Target, a LuxR family transcriptional regulator from an unclassified Synechococcus: MTTAAGPALPDPGADALTPAEARVVRLLQRGLSNRAMAERLVLSPRTIESHLSSALGKSGCRNRLELLLWSLTPAIAPALGDRARDNVS

Starting design, a minibinder of 90 residues: SPALRALFAAVAPAVIENKELLKLVAKYASLDQAKEFIRGMSPYAIKHGKTDRLLSMLEDIMKEAREDGDTEFYNIIKEIRDIIKELASQ

Predicted complex (target, then binder):
Amino acid sequence: MTTAAGPALPDPGADALTPAEARVVRLLQRGLSNRAMAERLVLSPRTIESHLSSALGKSGCRNRLELLLWSLTPAIAPALGDRARDNVS
Amino acid sequence: SPALRALFAAVAPAVIENKELLKLVAKYASLDQAKEFIRGMSPYAIKHGKTDRLLSMLEDIMKEAREDGDTEFYNIIKEIRDIIKELASQ
Repeated sequence: MTTAAGPALPDPGADALTPAEARVVRLLQRGLSNRAMAERLVLSPRTIESHLSSALGKSGCRNRLELLLWSLTPAIAPALGDRARDNVS
Repeated sequence: SPALRALFAAVAPAVIENKELLKLVAKYASLDQAKEFIRGMSPYAIKHGKTDRLLSMLEDIMKEAREDGDTEFYNIIKEIRDIIKELASQ
């Protein structure tokens, strides 16, 4: 009896992201530029770039398109919302 | 890449229901990636009765692109819309 090697599973998921990184990825889903993200989150553009770079590394994505798509997958999308809200509760 | 194709397959149902996500995918993708993604969506749209909705979304995006003066993006979306129209007519 073999251990099931089911469909390719996503990487560790949104739990690998910090709440700040998750919030930036959520804004990526809304099409905000790095400058608009910086304004919305009250961060420097340099900090936004750092969060995106870290999110790319943690997700295994190579570019913004892959990160966007990764964030929309059923395995990631629900947890991403929870992660982005952690600083409230 | 195989990872990108897996991602496209996983998100197609969500993207086909959301015009703004479809626009973002199309804007972030290269021309060839956008065409491949939309062609992959067409069988799903036909099977689930979403073809008219998808065509309507594409026509809205074309109108917005024209209003924004984004001729290149308009032409990409028009080409994709025409492909879907042809597939739906089979």

The site centred on a hydrophobic helical surface formed by target L65, L68, L69 and L72. Target E66, W70 and T73 bordered it, as did a separate stretch containing L28, Q29 and G31. The starting binder covered this surface with L4, L7, F8 and V11 from helix 1, L21, L24, V25 and Y28 from helix 2, and Q33 from helix 3.

All structures and binding effects described here were predicted, not measured. Substitutions were made in the binder, and each candidate was built on and compared with the baseline, the best design up to that point.

V to F at position 25 ranked worse than the starting design. In helix 2, valine had packed against target L69, whereas phenylalanine lay against target L65. The larger ring may have fitted poorly between these leucines.

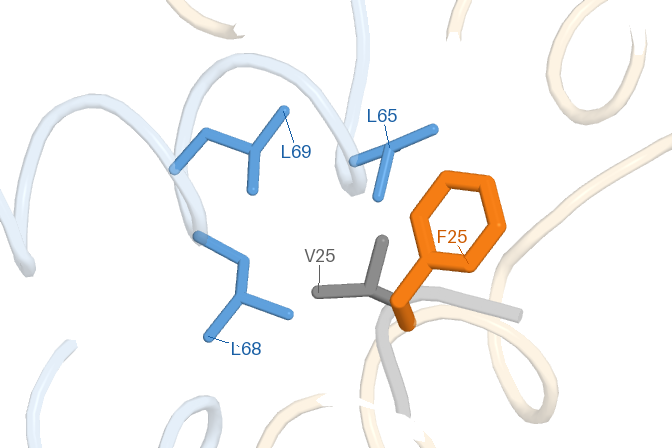
V to F at position 25, with the old side chain in gray, the new one in orange and target L65, L68 and L69 in blue. Only one of the repeated predictions is pictured each time, with dashes for its possible hydrogen bonds; the discussion ignores those that don't recur across predictions.

L to F at position 7, together with F to R at position 8, was predicted to diminish binding greatly. Both original helix 1 residues had contacted target L69, and binder L7 also reached target E66 and W70. The candidate could not be placed reliably, so its contacts were unknown. A charge beside the leucine patch was a plausible cause, but neither substitution was tested alone.

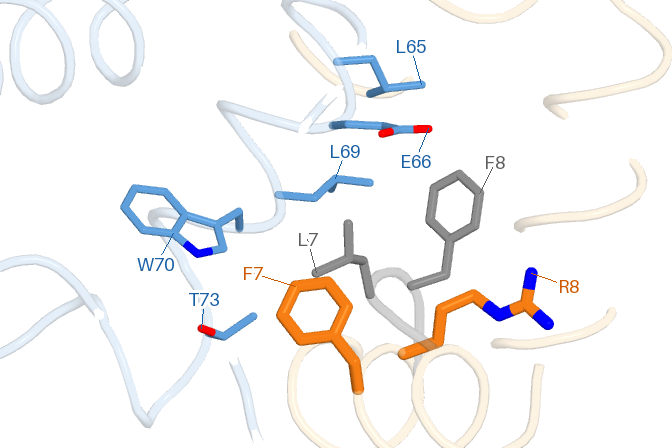
L to F at position 7 and F to R at position 8, laid onto the baseline pose near target E66, L69 and W70.

Y to S at position 28 ranked about level, leaving the baseline in place. The helix 2 tyrosine had rested on target L28, L65 and L68, while serine only grazed the last two. The contacts did not explain why losing that packing cost so little.

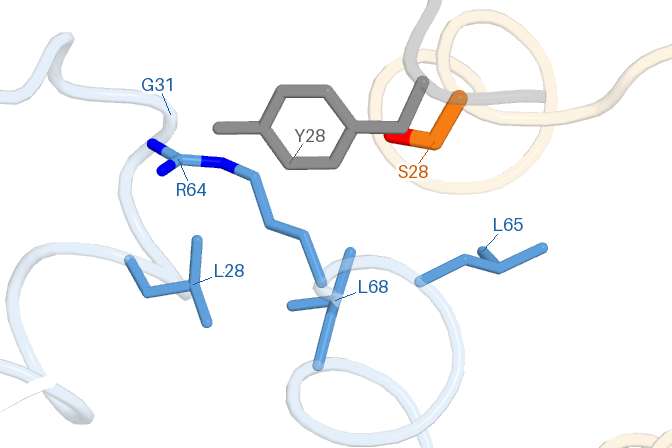
Y to S at position 28, near target L28, L65 and L68.

V to A at position 11 was predicted to bind more tightly and became the baseline. Valine had contacted target L69, L72 and T73. Alanine kept only L69, but neighbouring binder A10 now met target T73, suggesting that a smaller side chain let helix 1 settle closer.

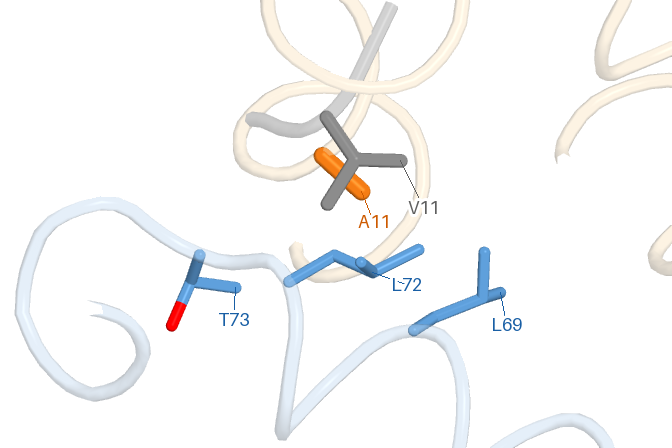
V to A at position 11, with target L69, L72 and T73.

F to Y at position 8, paired with Q to I at position 33, was inferior by the score. Tyrosine preserved the ring's contact with target L69, while isoleucine in helix 3 lost most of glutamine's contact with target L65. Either that loss or a hydroxyl in nonpolar surroundings could have been responsible.

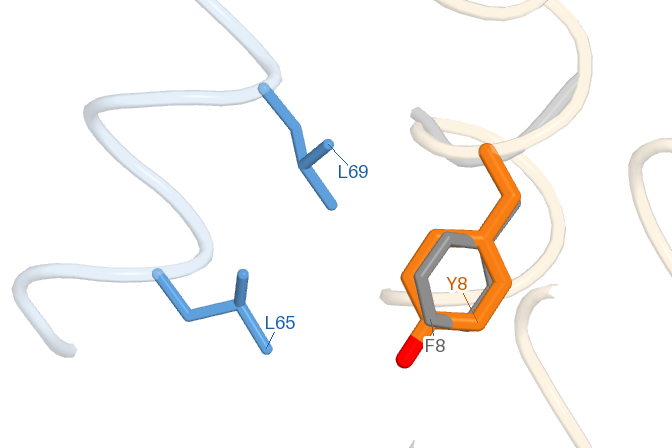
F to Y at position 8, beside target L65 and L69.

A to V at position 10 was predicted to bind more weakly. This helix 1 residue kept its contact with target T73 and added target L9, while binder L4 picked up target L65. Extra contacts brought no advantage, perhaps because the branched side chain crowded a closely approaching helix.

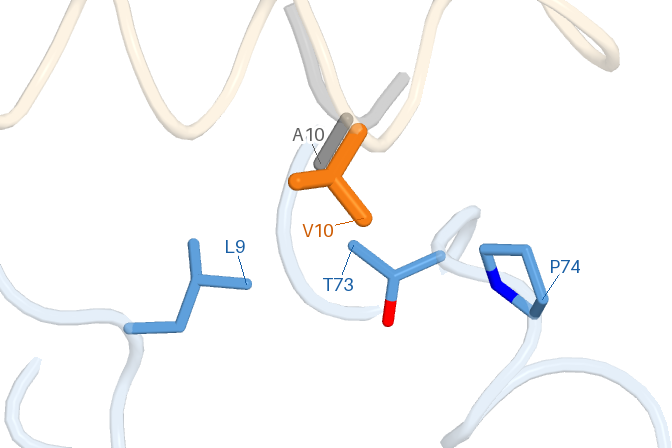
A to V at position 10, with target L9, T73 and P74.

F to K at position 37 ranked far worse. The helix 3 phenylalanine had only brushed target L69; lysine made no lasting target contact, and binder Q33 came away from target L65, although binder L4 gained contact there. The ring probably supported the helical bundle behind the interface, a role poorly suited to a charged residue.

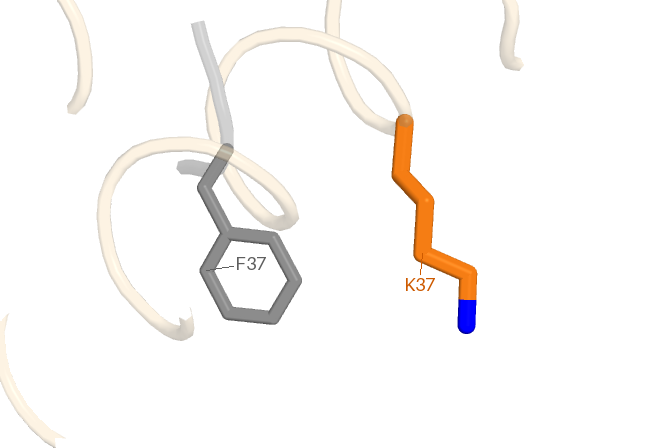
F to K at position 37, with the old binder laid onto the new pose and no target residue close enough to draw.

I to M at position 80 left predicted binding essentially unchanged and was not kept. Neither residue engaged the target from helix 5, which apparently accepted this exchange of hydrophobic side chains.

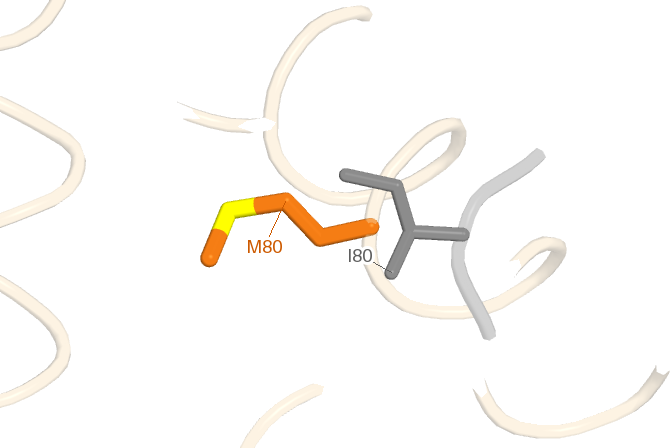
I to M at position 80, with the old binder laid onto the new pose and no target residue nearby.

L to W at position 24 was far inferior by the score. From helix 2, leucine had lain against target Q29 and G31, whereas tryptophan contacted target L28, G31 and L68. Glycine allows a close approach, and the bulky indole may have disturbed that fit despite reaching other hydrophobic partners.

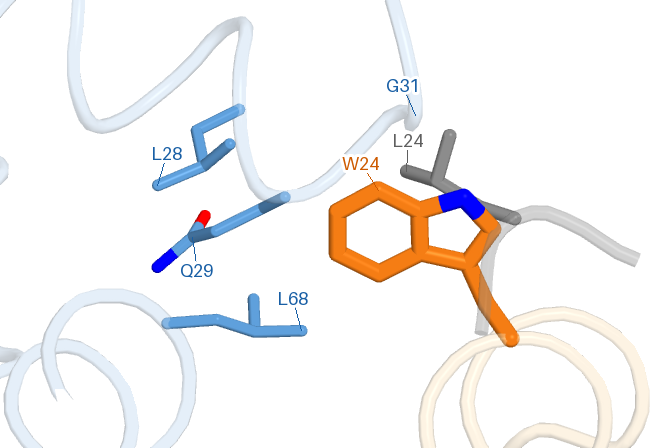
L to W at position 24, among target L28, Q29, G31 and L68.

L to P at position 31 ranked much the same and was not adopted. Neither residue held a target contact, though binder V25 gained one with target L69. Proline often disrupts helices, but its place near the beginning of helix 3 may have made it tolerable.

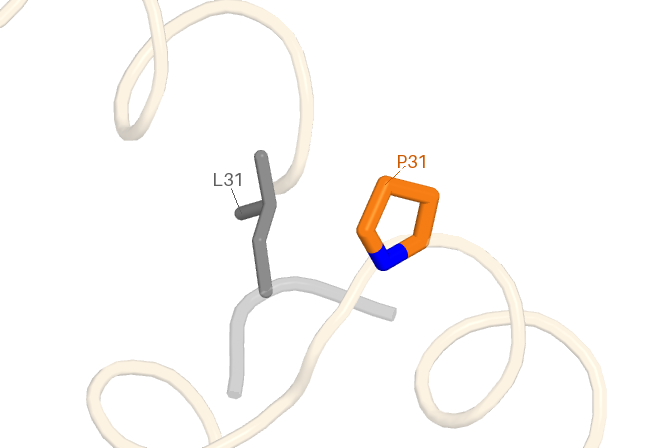
L to P at position 31, with the old binder laid onto the new pose and no target residue in range.

F to T at position 8 was predicted to boost binding and was carried forward. Threonine only skimmed target L69, where phenylalanine had packed. Elsewhere, binder L4 met target L65, and binder Y28 formed a hydrogen bond to the backbone of target L28. Removing the ring may have let helices 1 and 2 seat more favourably.

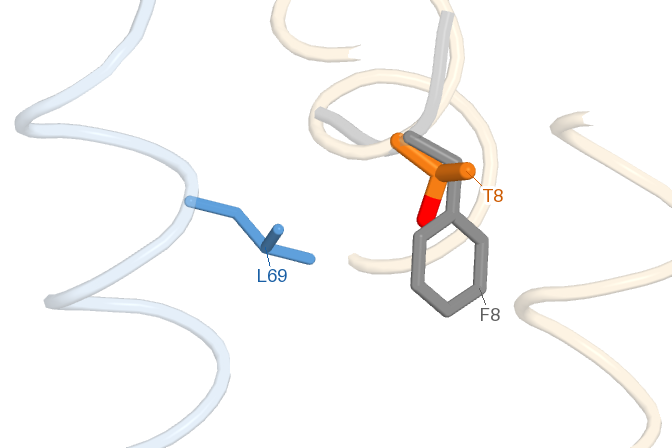
F to T at position 8, beside target L69.

L to K at position 7, combined with A to F at position 14, ranked worse. Lysine retained leucine's contacts with target E66, L69 and W70, added C61 and formed a salt bridge with E66. Further along helix 1, phenylalanine reached target P74, where alanine had lightly touched target L72. The salt bridge may not have repaid the cost of partly burying a charge, though the two effects could not be separated.

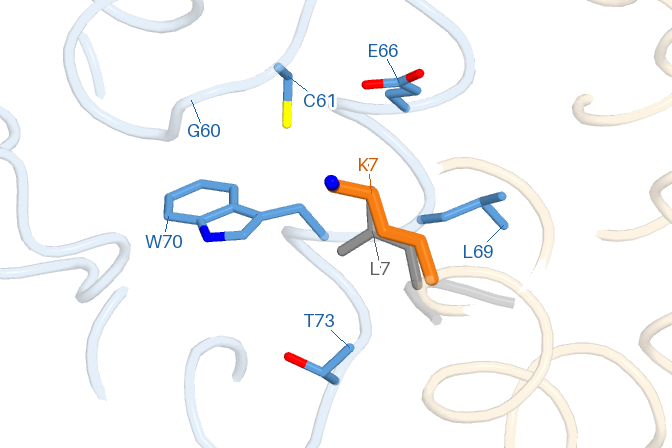
L to K at position 7, near target C61, E66, L69 and W70.

L to T at position 24 was comparable by the score, so leucine stayed. Threonine kept the contact with target G31 but gave up Q29 and L68. Set beside the tryptophan result, this suggested that the position tolerated shrinking much better than growing.

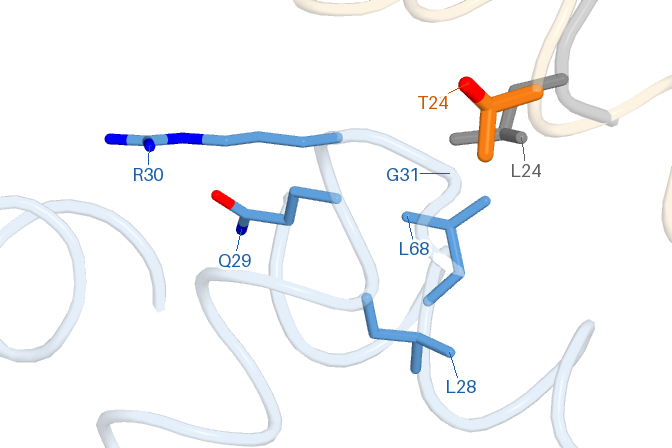
L to T at position 24, with target Q29, G31 and L68.

V to A at position 25 made no clear difference to the ranking, and the baseline stood. Valine had by now been resting on target L65, while alanine made only faint contact with L65 and L68. That packing appeared dispensable.

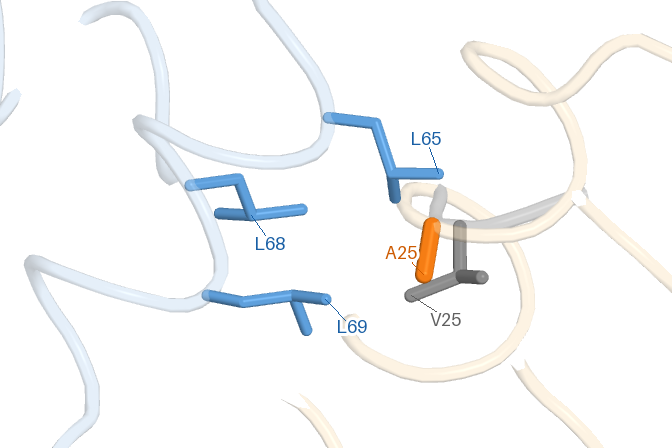
V to A at position 25, facing target L65, L68 and L69.

I to A at position 84 was superior by the score and entered the baseline. Neither side chain in helix 5 had a persistent target contact, so the interface offered no explanation. An indirect effect on the binder's fold was possible.

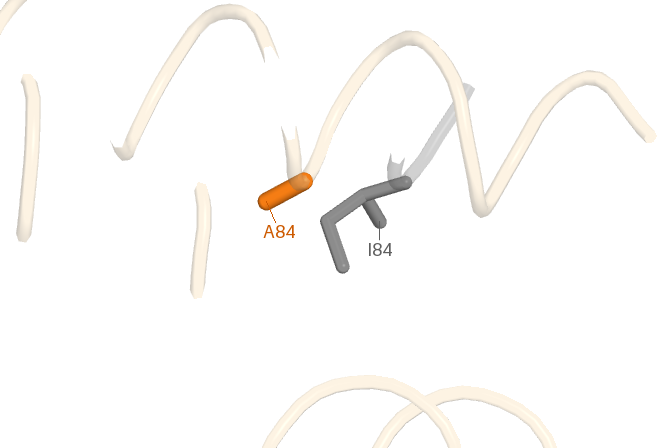
I to A at position 84, with no target residue near enough to show.

A to R at position 3, with V to A at position 25, was predicted to bind more tightly, and both were retained. Near the start of helix 1, alanine had scarcely reached target E66, whereas arginine hydrogen-bonded to the backbone of target S59 and G60. Position 25 again exchanged packing on target L65 for light contact with L65 and L68. Since that substitution alone had been neutral on the previous baseline, arginine, a long hydrogen-bond donor, was the likelier source of the gain.

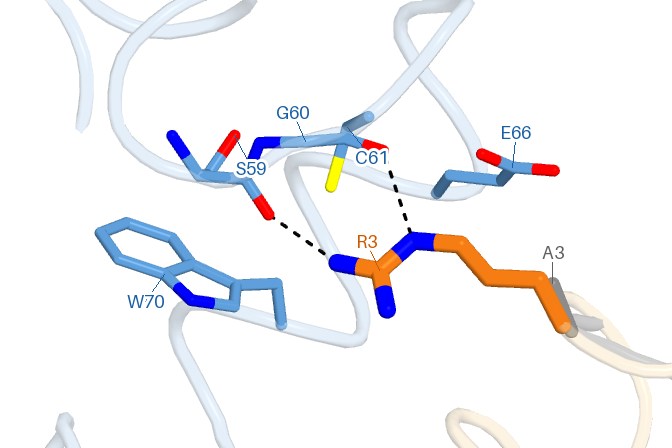
A to R at position 3, near target S59, G60 and E66.

A to K at position 14 ranked on a par with the baseline and was not kept. Like alanine, lysine only grazed target L72, and it also brushed target A77, while binder A11 lost its contact with L72. The charge probably remained solvated at the rim of the site.

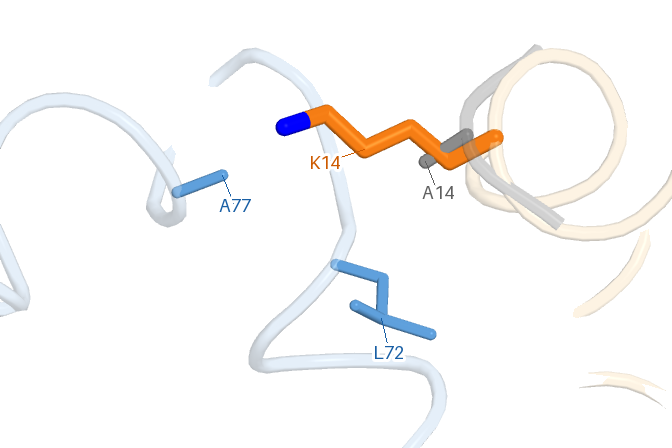
A to K at position 14, with target L72 and A77.

The best design carried R3, T8, A11, A25 and A84, ranked far better than the start and had a confidently predicted interface. Its sequence was: SPRLRALTAAAAPAVIENKELLKLAAKYASLDQAKEFIRGMSPYAIKHGKTDRLLSMLEDIMKEAREDGDTEFYNIIKEIRDIAKELASQ

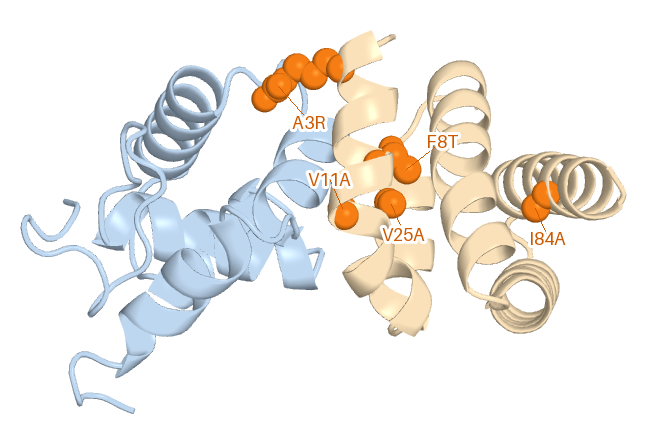
The final complex, with the target in pale blue, the binder in pale orange and side chains that differ from the start as orange spheres.

Overall, the predictions favoured close, uncrowded coverage of the target's leucine patch. Binder L4, L7, A10, A11, L21, L24 and F37 supplied nonpolar packing on and around it, and binder Q33 lay against target L65. At the edges, binder R3 and Y28 made hydrogen bonds to the target backbone, although serine had been tolerated at position 28 before that bond appeared.

Small side chains were preferred at binder positions 8, 10 and 11, and at 84 away from the site, and were acceptable at 24 and 25. The predictions argued against large aromatics at 24 or 25, against lysine in place of F37 and, less certainly because those substitutions came in pairs, against charges at 7 or 8. Added contacts alone were a poor guide to predicted binding.